Researcher: The target is mouse Lithostathine-2: QVAEEDFPLAEKDLPSAKINCPEGANAYGSYCYYLIEDRLTWGEADLFCQNMNAGHLVSILSQAESNFVASLVKESGTTASNVWTGLHDPKSNRRWHWSSGSLFLFKSWATGAPSTANRGYCVSLTSNTAYKKWKDENCEAQYSFVCKFRA

The starting minibinder is: SLERARELRASIAFYNAKRREVYEQMGQLKADYAALVEATGGGARNSPAGAEYERRLSALRQRFLQLVFKIQRLRKELRRELQ

Modelled complex:
């Protein structure tokens, strides 16, 4: 059903790429990304992002997207040690889910994560990996976060 | 300058308060609607009340987003002033 509508998007068949993200948001692919400097728990942060169009805490679905998000966070000038992503383990069974509902296939765990001894159920980017690697954290920790949303 | 930084901080505080108000209004709107949906056994969802809810929520979300970007722009400006 979806194959024909999704396949023939040659460059000449597309309008000029127009990423209509609000001023200040960062465009990558068909989405907008925005670092929110407010520090919130994971659940509060995801609800915050849901106030944007199809918004959630950032899902990271490829190495290229990971590099883009890391650059976004680093270029903000933040001193945050941790920045929330949308990855969490809602049933506490080590099965990870993006809050956006995107399939969890790409992984970029920091050494020693996810922890077996000091288990966290929500996932942040860490400054000591230049925001490229993930660590499981206490979901009640209050961190800045990246929202991913449609224009 | 010191005076400009003070003005920017005051503006950020003002818009933070406005954003909080809008966030609270959205929360109240959602709670009121959820109660109505429960009281009507789900019937409110396909009614004029459901349509009004969607319109009001959309307007509040739009306001919220504008405040988010305004605050972040002011924070960026403050950082430049403090360099």
């Amino acid at each position: 059903q979806v194959a024909e509508e999704d396949f023939p998007l040659a460059e000449k068949d597309l309008p000029s790429a127009k990423i209509n993200c609000p001023e200040g948001a960062n465009a990558y692919g068909s989405y907008c990304y925005y670092l929110i400097e407010d520090r919130l728990t994971w659940g509060e942060a995801d609800l915050f992002c849901q106030n944007m169009n199809a918004g959630h805490l950032v899902s990271i679905l490829s190495q290229a997207e990971s590099n883009f998000v890391a650059s976004l966070v680093k270029e903000s000038g933040t001193t945050a040690s941790n920045v929330w992503t949308g990855l969490h383990d809602p049933k506490s069974n080590r099965r990870w889910h993006w809050s956006s509902g995107s399939l969890f296939l790409f992984k970029s765990w920091a050494t020693g994560a996810p922890s077996t001894a000091n288990r966290g159920y929500c996932v942040s980017l860490t400054s000591n990996t230049a925001y490229k690697k993930w660590k499981d954290e206490n979901c009640e920790a209050q961190y800045s976060f990246v929202c991913k949303f449609r224009a | 300058s010191l005076e400009r930084a003070r003005e920017l901080r005051a503006s950020i505080a003002f818009y933070n308060a406005k954003r909080r108000e809008v966030y609270e209004q959205m929360g109240q709107l959602k709670a009121d609607y959820a109660a109505l949906v429960e009281a009507t056994g789900g019937g409110a969802r396909n009614s004029p009340a459901g349509a009004e809810y969607e319109r009001r929520l959309s307007a509040l979300r739009q306001r919220f987003l504008q405040l988010v970007f305004k605050i972040q722009r002011l924070r960026k400006e403050l950082r430049r002033e403090l360099q």

Modeller: The structures and binding effects here are all model predictions, not experimental findings.

Researcher: How does the binder's F69A mutant compare with the starting design in predicted affinity?

Modeller: It far outperforms it. Phe69, on the binder's second helix, lies against target Pro22 and Tyr34, whereas alanine only grazes target Glu23 and Tyr34. Binder Arg61 gains a hydrogen bond to the target's Gln50 backbone, so removing the ring may let the helix settle better. This mutant becomes the reference, on which mutations are built and judged.

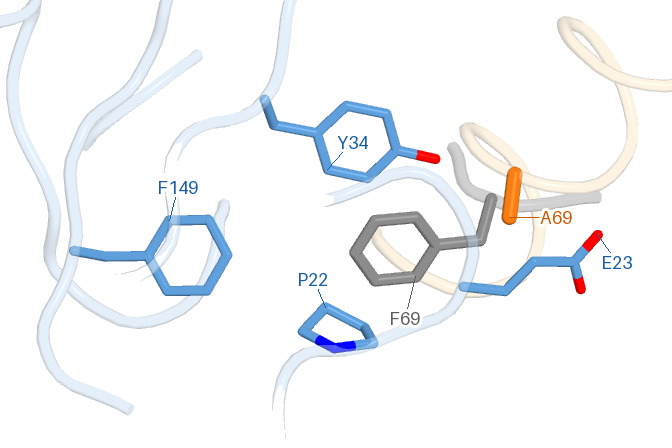
F69A beside target Pro22, Glu23, Tyr34 and Phe149, with the old side chain gray, the new one orange and target residues blue. Only one of the repeated predictions is pictured each time, with dashes for its possible hydrogen bonds; the discussion ignores those that don't recur across predictions.

Researcher: Does L65A impair predicted binding?

Modeller: Yes, severely. In the reference, binder Leu65 rests against target Pro22 and Tyr34; alanine merely brushes target Met52 and Asn53. The leucine probably supplies hydrophobic contact that a methyl group cannot, and it stays.

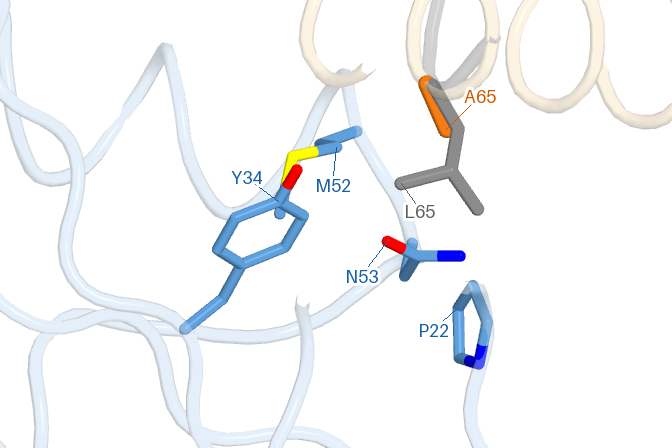
L65A with target Pro22, Tyr34, Met52 and Asn53.

Researcher: Is A69R expected to reinforce the interaction?

Modeller: No, it is expected to undermine it badly. Binder Ala69 lightly touches target Glu23 and Tyr34, but with arginine the binder cannot be placed reliably, so there are no new contacts to interpret. A long side chain may simply not fit.

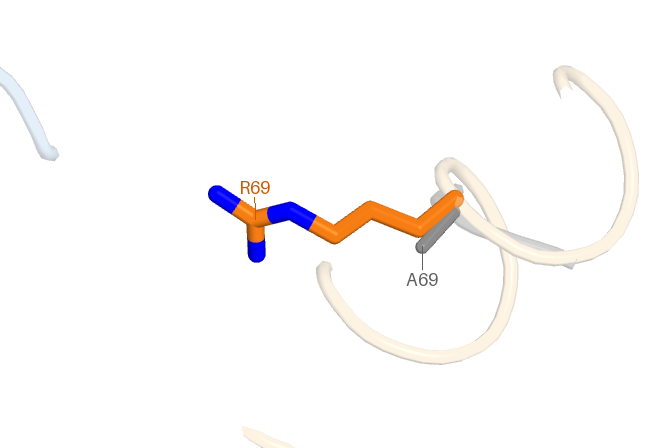
A69R, with the old binder overlaid on the new pose.

Researcher: Does Q72M improve modelled binding?

Modeller: No, it makes it worse. Gln72, on the binder's second helix, hydrogen-bonds to the backbone of target Leu35 and Glu37. Methionine instead leans on target Gly24, Tyr34 and Ile36, and the binder shifts. Nonpolar contact seems a poor exchange for the amide's bonds.

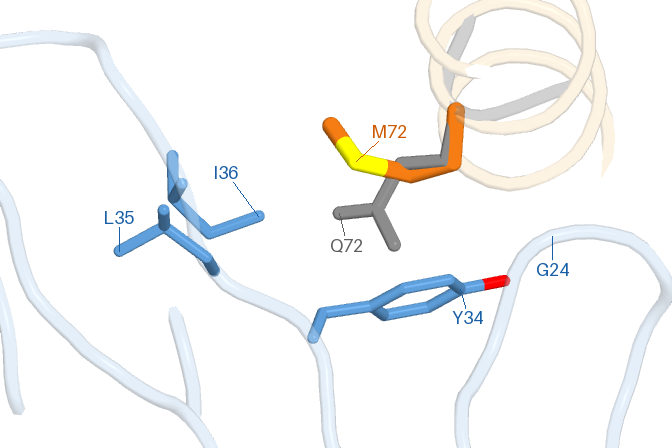
Q72M near target Gly24, Tyr34, Leu35 and Ile36, with the old binder overlaid on the new pose.

Researcher: Suppose I say A69L would impair recognition of the target. True?

Modeller: True, and the predicted loss is large. Leucine presses on target Tyr34, which alanine only skims, while binder Val68 loses that ring and binder Arg61 its bond to target Gln50. Phenylalanine, arginine and leucine all trail alanine, suggesting there is little room here.

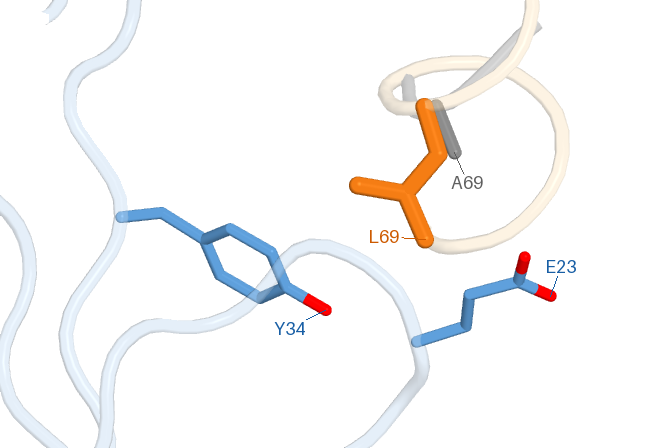
A69L with target Glu23 and Tyr34.

Researcher: Would a mutant with F64V and R73K bind any differently from the reference?

Modeller: Yes, far more weakly, by prediction. Phe64, on the binder's second helix, touches target Phe48, Asn51 and Met52; valine reaches only Phe48. Lysine preserves binder Arg73's salt bridge to target Glu23. That casts suspicion on the lost ring, though the pair cannot separate the two effects.

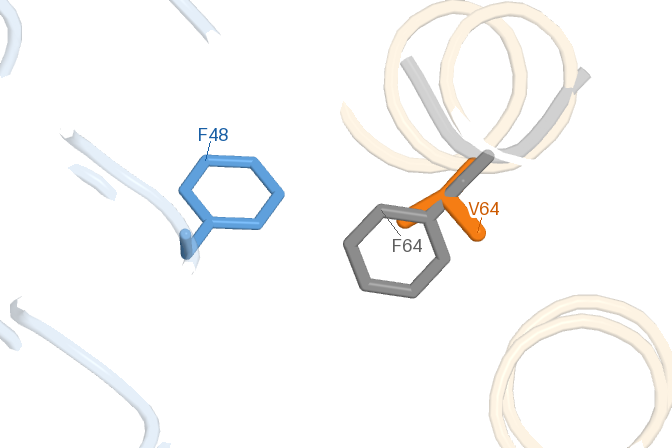
F64V near target Phe48, with the old binder overlaid on the new pose.

Researcher: How does R61Q compare with the reference in predicted affinity?

Modeller: It slightly outperforms it. Arg61, on the binder's second helix, bonds to the target's Gln50 backbone and touches target Asn51 and Ala54. Glutamine gives up that bond and sits against target Asn51 and Met52, while binder Leu65 gains target Met52 and Phe149. Better packing nearby may explain the small gain. The reference now carries F69A and R61Q.

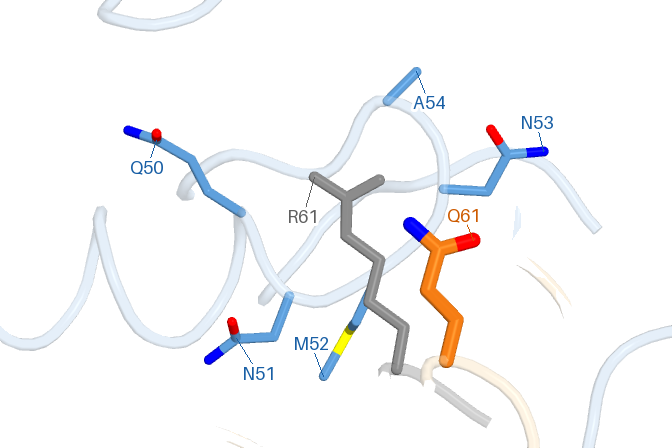
R61Q with target Gln50, Asn51, Met52, Asn53 and Ala54.

Researcher: Does F64S impair binding?

Modeller: Yes, computed binding is greatly impaired. Binder Phe64 lies against target Phe48 and Asn51, while serine scarcely reaches target Asn51 and Met52. The binder moves, and its Arg19 loses a salt bridge to target Asp38. The ring appears to anchor the arrangement.

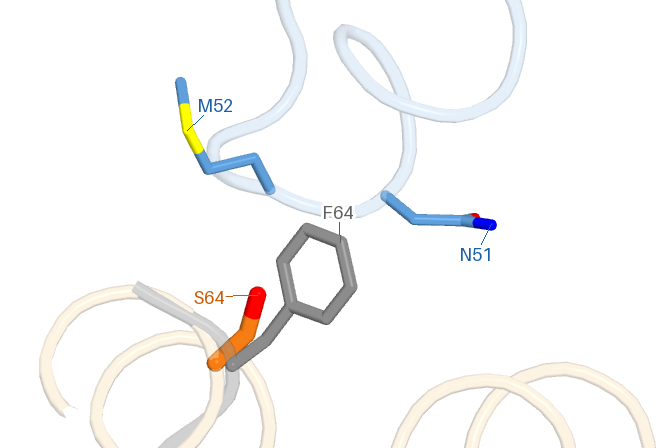
F64S near target Asn51 and Met52, with the old binder overlaid on the new pose.

Researcher: Is Q72S likely to reinforce the interaction?

Modeller: No, it is predicted to undermine it heavily. Serine touches target Tyr34 but lacks glutamine's bonds to the backbone of target Leu35 and Glu37. Taken with methionine, this suggests the position needs both reach and a hydrogen-bonding tip.

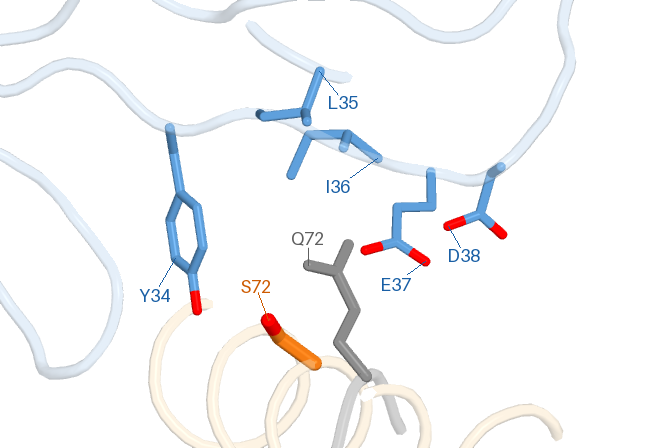
Q72S with target Tyr34, Leu35, Ile36, Glu37 and Asp38.

Researcher: Do Y23W and Q72M together improve binding?

Modeller: No, modelled binding is far worse. On the binder's first helix, Tyr23 touches target Asn51, whereas tryptophan meets target Leu47 and Phe48. Binder Met72 contacts target Tyr34 without the glutamine's backbone bonds. Q72M hurts alone in an earlier reference, so tryptophan's share is unclear.

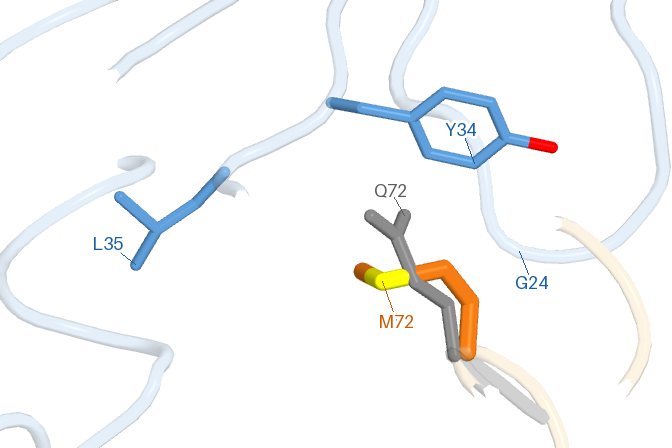
Q72M near target Gly24, Tyr34 and Leu35, with the old binder overlaid on the new pose.

Researcher: Is it true that F64T would impair recognition?

Modeller: True, predicted recognition drops sharply. The binder's phenylalanine meets target Phe48 and Asn51, but threonine holds no lasting contact with the target. It is probably too short to cover that surface.

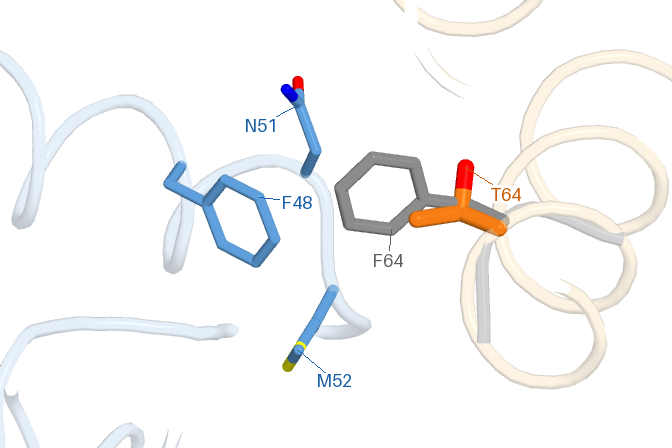
F64T with target Phe48, Asn51 and Met52.

Researcher: Would the Y23N mutant bind any differently from the reference?

Modeller: Yes, it is expected to bind more weakly. Asparagine replaces tyrosine's packing against target Asn51 with a hydrogen bond to it, and binder Arg19 loses its salt bridge to target Asp38. The new bond apparently does not make up for those losses.

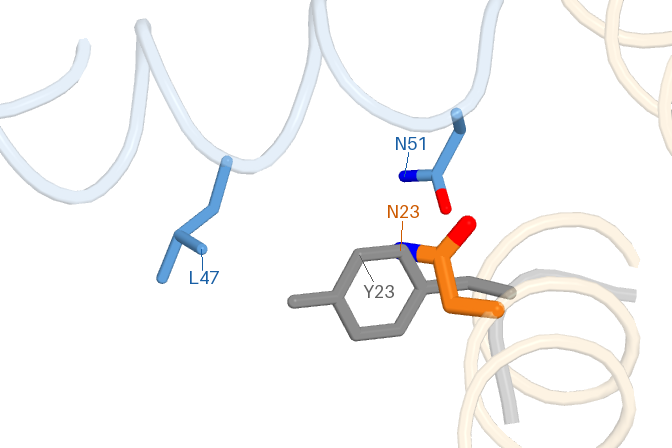
Y23N with target Leu47 and Asn51.

Researcher: Where does R19L stand against the reference in computed affinity?

Modeller: It falls far short. Arg19, on the binder's first helix, pairs with target Asp38 and lies along target Phe48. Leucine keeps the Phe48 contact but cannot form a salt bridge, which suggests the charge matters.

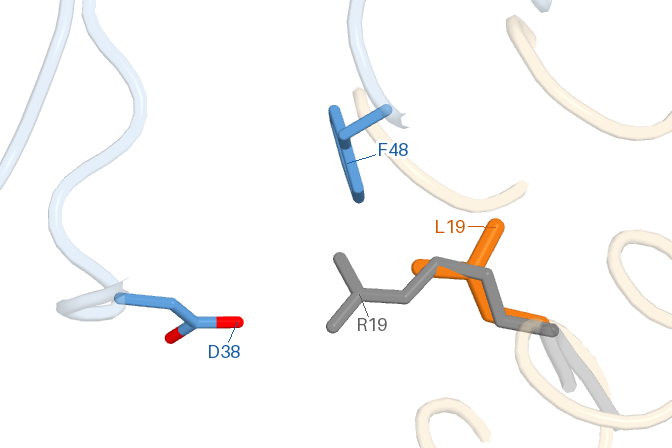
R19L with target Asp38 and Phe48.

Researcher: Does Y23F impair binding?

Modeller: No, predicted binding is essentially intact. Phenylalanine keeps tyrosine's contact with target Asn51 and adds target Leu47, so the hydroxyl looks dispensable. With no clear gain, the reference keeps Tyr23.

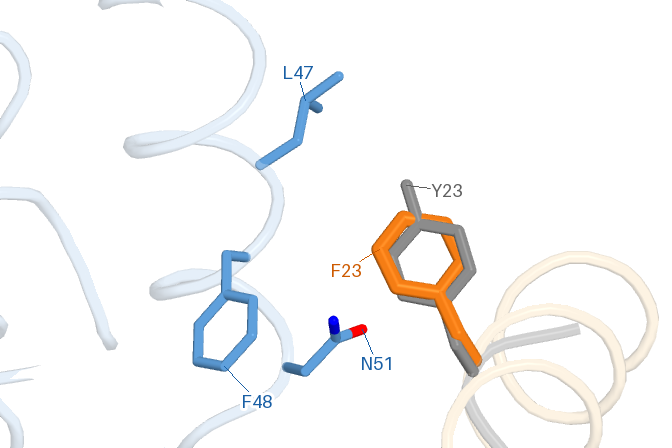
Y23F with target Leu47, Phe48 and Asn51.

Researcher: Are Y23M and M26H together likely to reinforce the interaction?

Modeller: Yes, the prediction has it reinforced. Binder Tyr23 and Met26, both on the first helix, touch target Asn51. Their replacements keep those contacts, while binder Met23 also reaches target Phe48 and binder His26 hydrogen-bonds to target Asn51. Binder Phe64 regains target Met52 too. Added hydrophobic contact and a polar partner for the amide could both help, but neither mutation is tested alone. Both join F69A and R61Q in the reference.

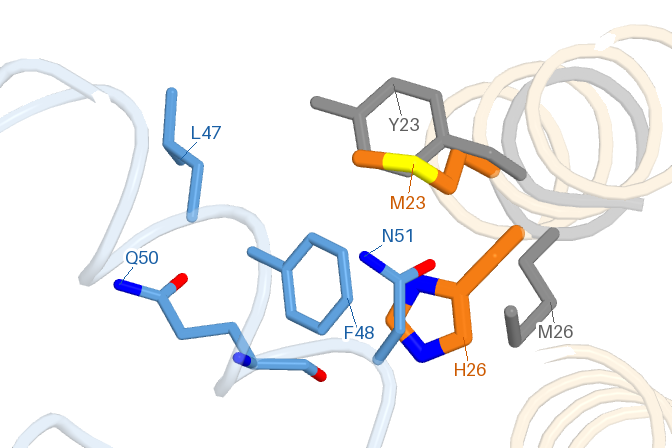
Y23M and M26H with target Leu47, Phe48, Gln50 and Asn51.

Researcher: Does F64N combined with R75Y improve binding?

Modeller: No, it makes predicted binding much worse. In the reference, binder Phe64 contacts target Phe48, Asn51 and Met52, and binder Arg75 forms a salt bridge with target Asp38. The mutant has no dependable placement, so its contacts cannot explain the result. Losing the ring, the charge or both could be responsible.

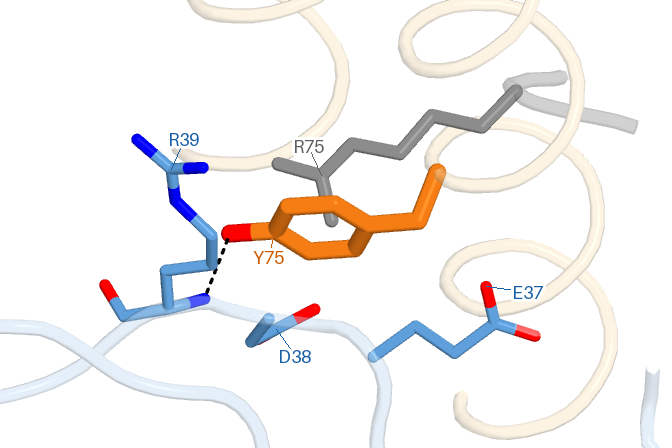
R75Y with target Glu37, Asp38 and Arg39.

Researcher: F64H would impair recognition of the target: true or false?

Modeller: True, modelled recognition suffers greatly. Histidine keeps target Phe48 but trades target Asn51 and Met52 for Ile36 and Asp38, hydrogen-bonding to the latter as the binder shifts. Binder Met23 and His26 no longer rest against target Asn51. A smaller, more polar ring seems unable to stand in for phenylalanine.

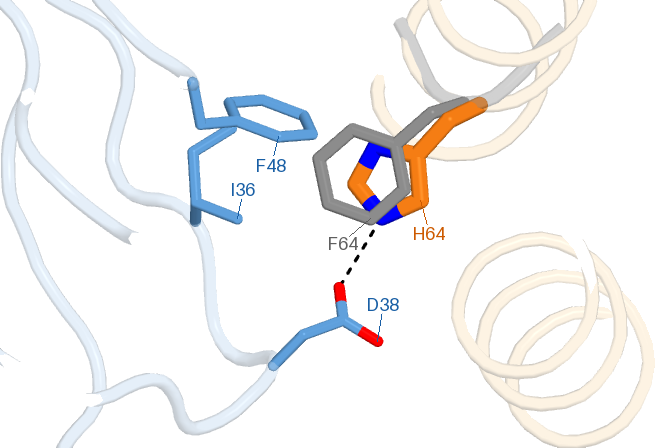
F64H near target Ile36, Asp38 and Phe48, with the old binder overlaid on the new pose.

Researcher: Would V68I change how strongly the binder holds the target?

Modeller: No, the prediction is essentially unchanged. On the binder's second helix, valine and isoleucine both sit against target Tyr34 and Phe48. The extra carbon seems tolerated without adding anything, so the reference keeps Val68.

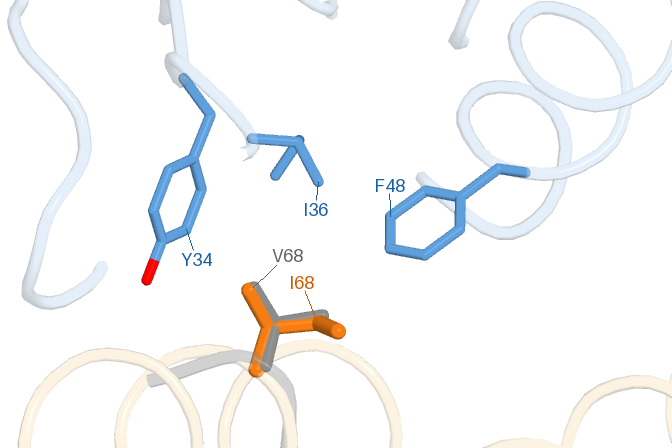
V68I with target Tyr34, Ile36 and Phe48.

Researcher: Which design ranks best overall?

Modeller: The one carrying Y23M, M26H, R61Q and F69A. It is predicted to bind far better than the start, with a confidently modelled interface. Its sequence is: SLERARELRASIAFYNAKRREVMEQHGQLKADYAALVEATGGGARNSPAGAEYERRLSALQQRFLQLVAKIQRLRKELRRELQ

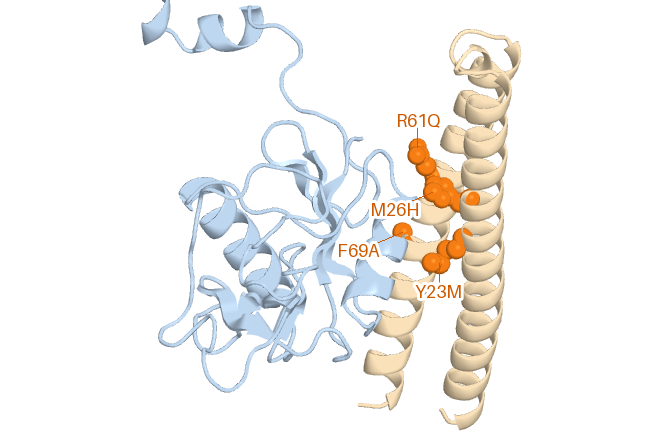
The whole final complex, with the target pale blue, the binder pale orange and side chains that differ from the start as orange spheres.

Researcher: What does this target want from a binder?

Modeller: The predictions favor a hydrophobic center on the binder's second helix: Phe64 against target Phe48, Asn51 and Met52; Leu65 against target Pro22, Tyr34, Met52 and Phe149; and valine or isoleucine at 68 against target Tyr34 and Phe48. Beside these, they favor a small alanine at binder position 69.

Around that center, they favor binder Gln72 bonding to the backbone of target Leu35 and Glu37, and binder Arg19 pairing with target Asp38. Binder Met23 and His26 are favored as a pair around target Asn51, and binder Gln61 slightly. Binder Arg73, Arg75 and Arg79 pair with target Glu23, Asp38 and Glu37 respectively, though no mutant isolates their worth.

The predictions argue against bulk at binder position 69, smaller or polar replacements at 64, alanine at 65, asparagine at 23, and giving up the amide at 72 or the charge at 19.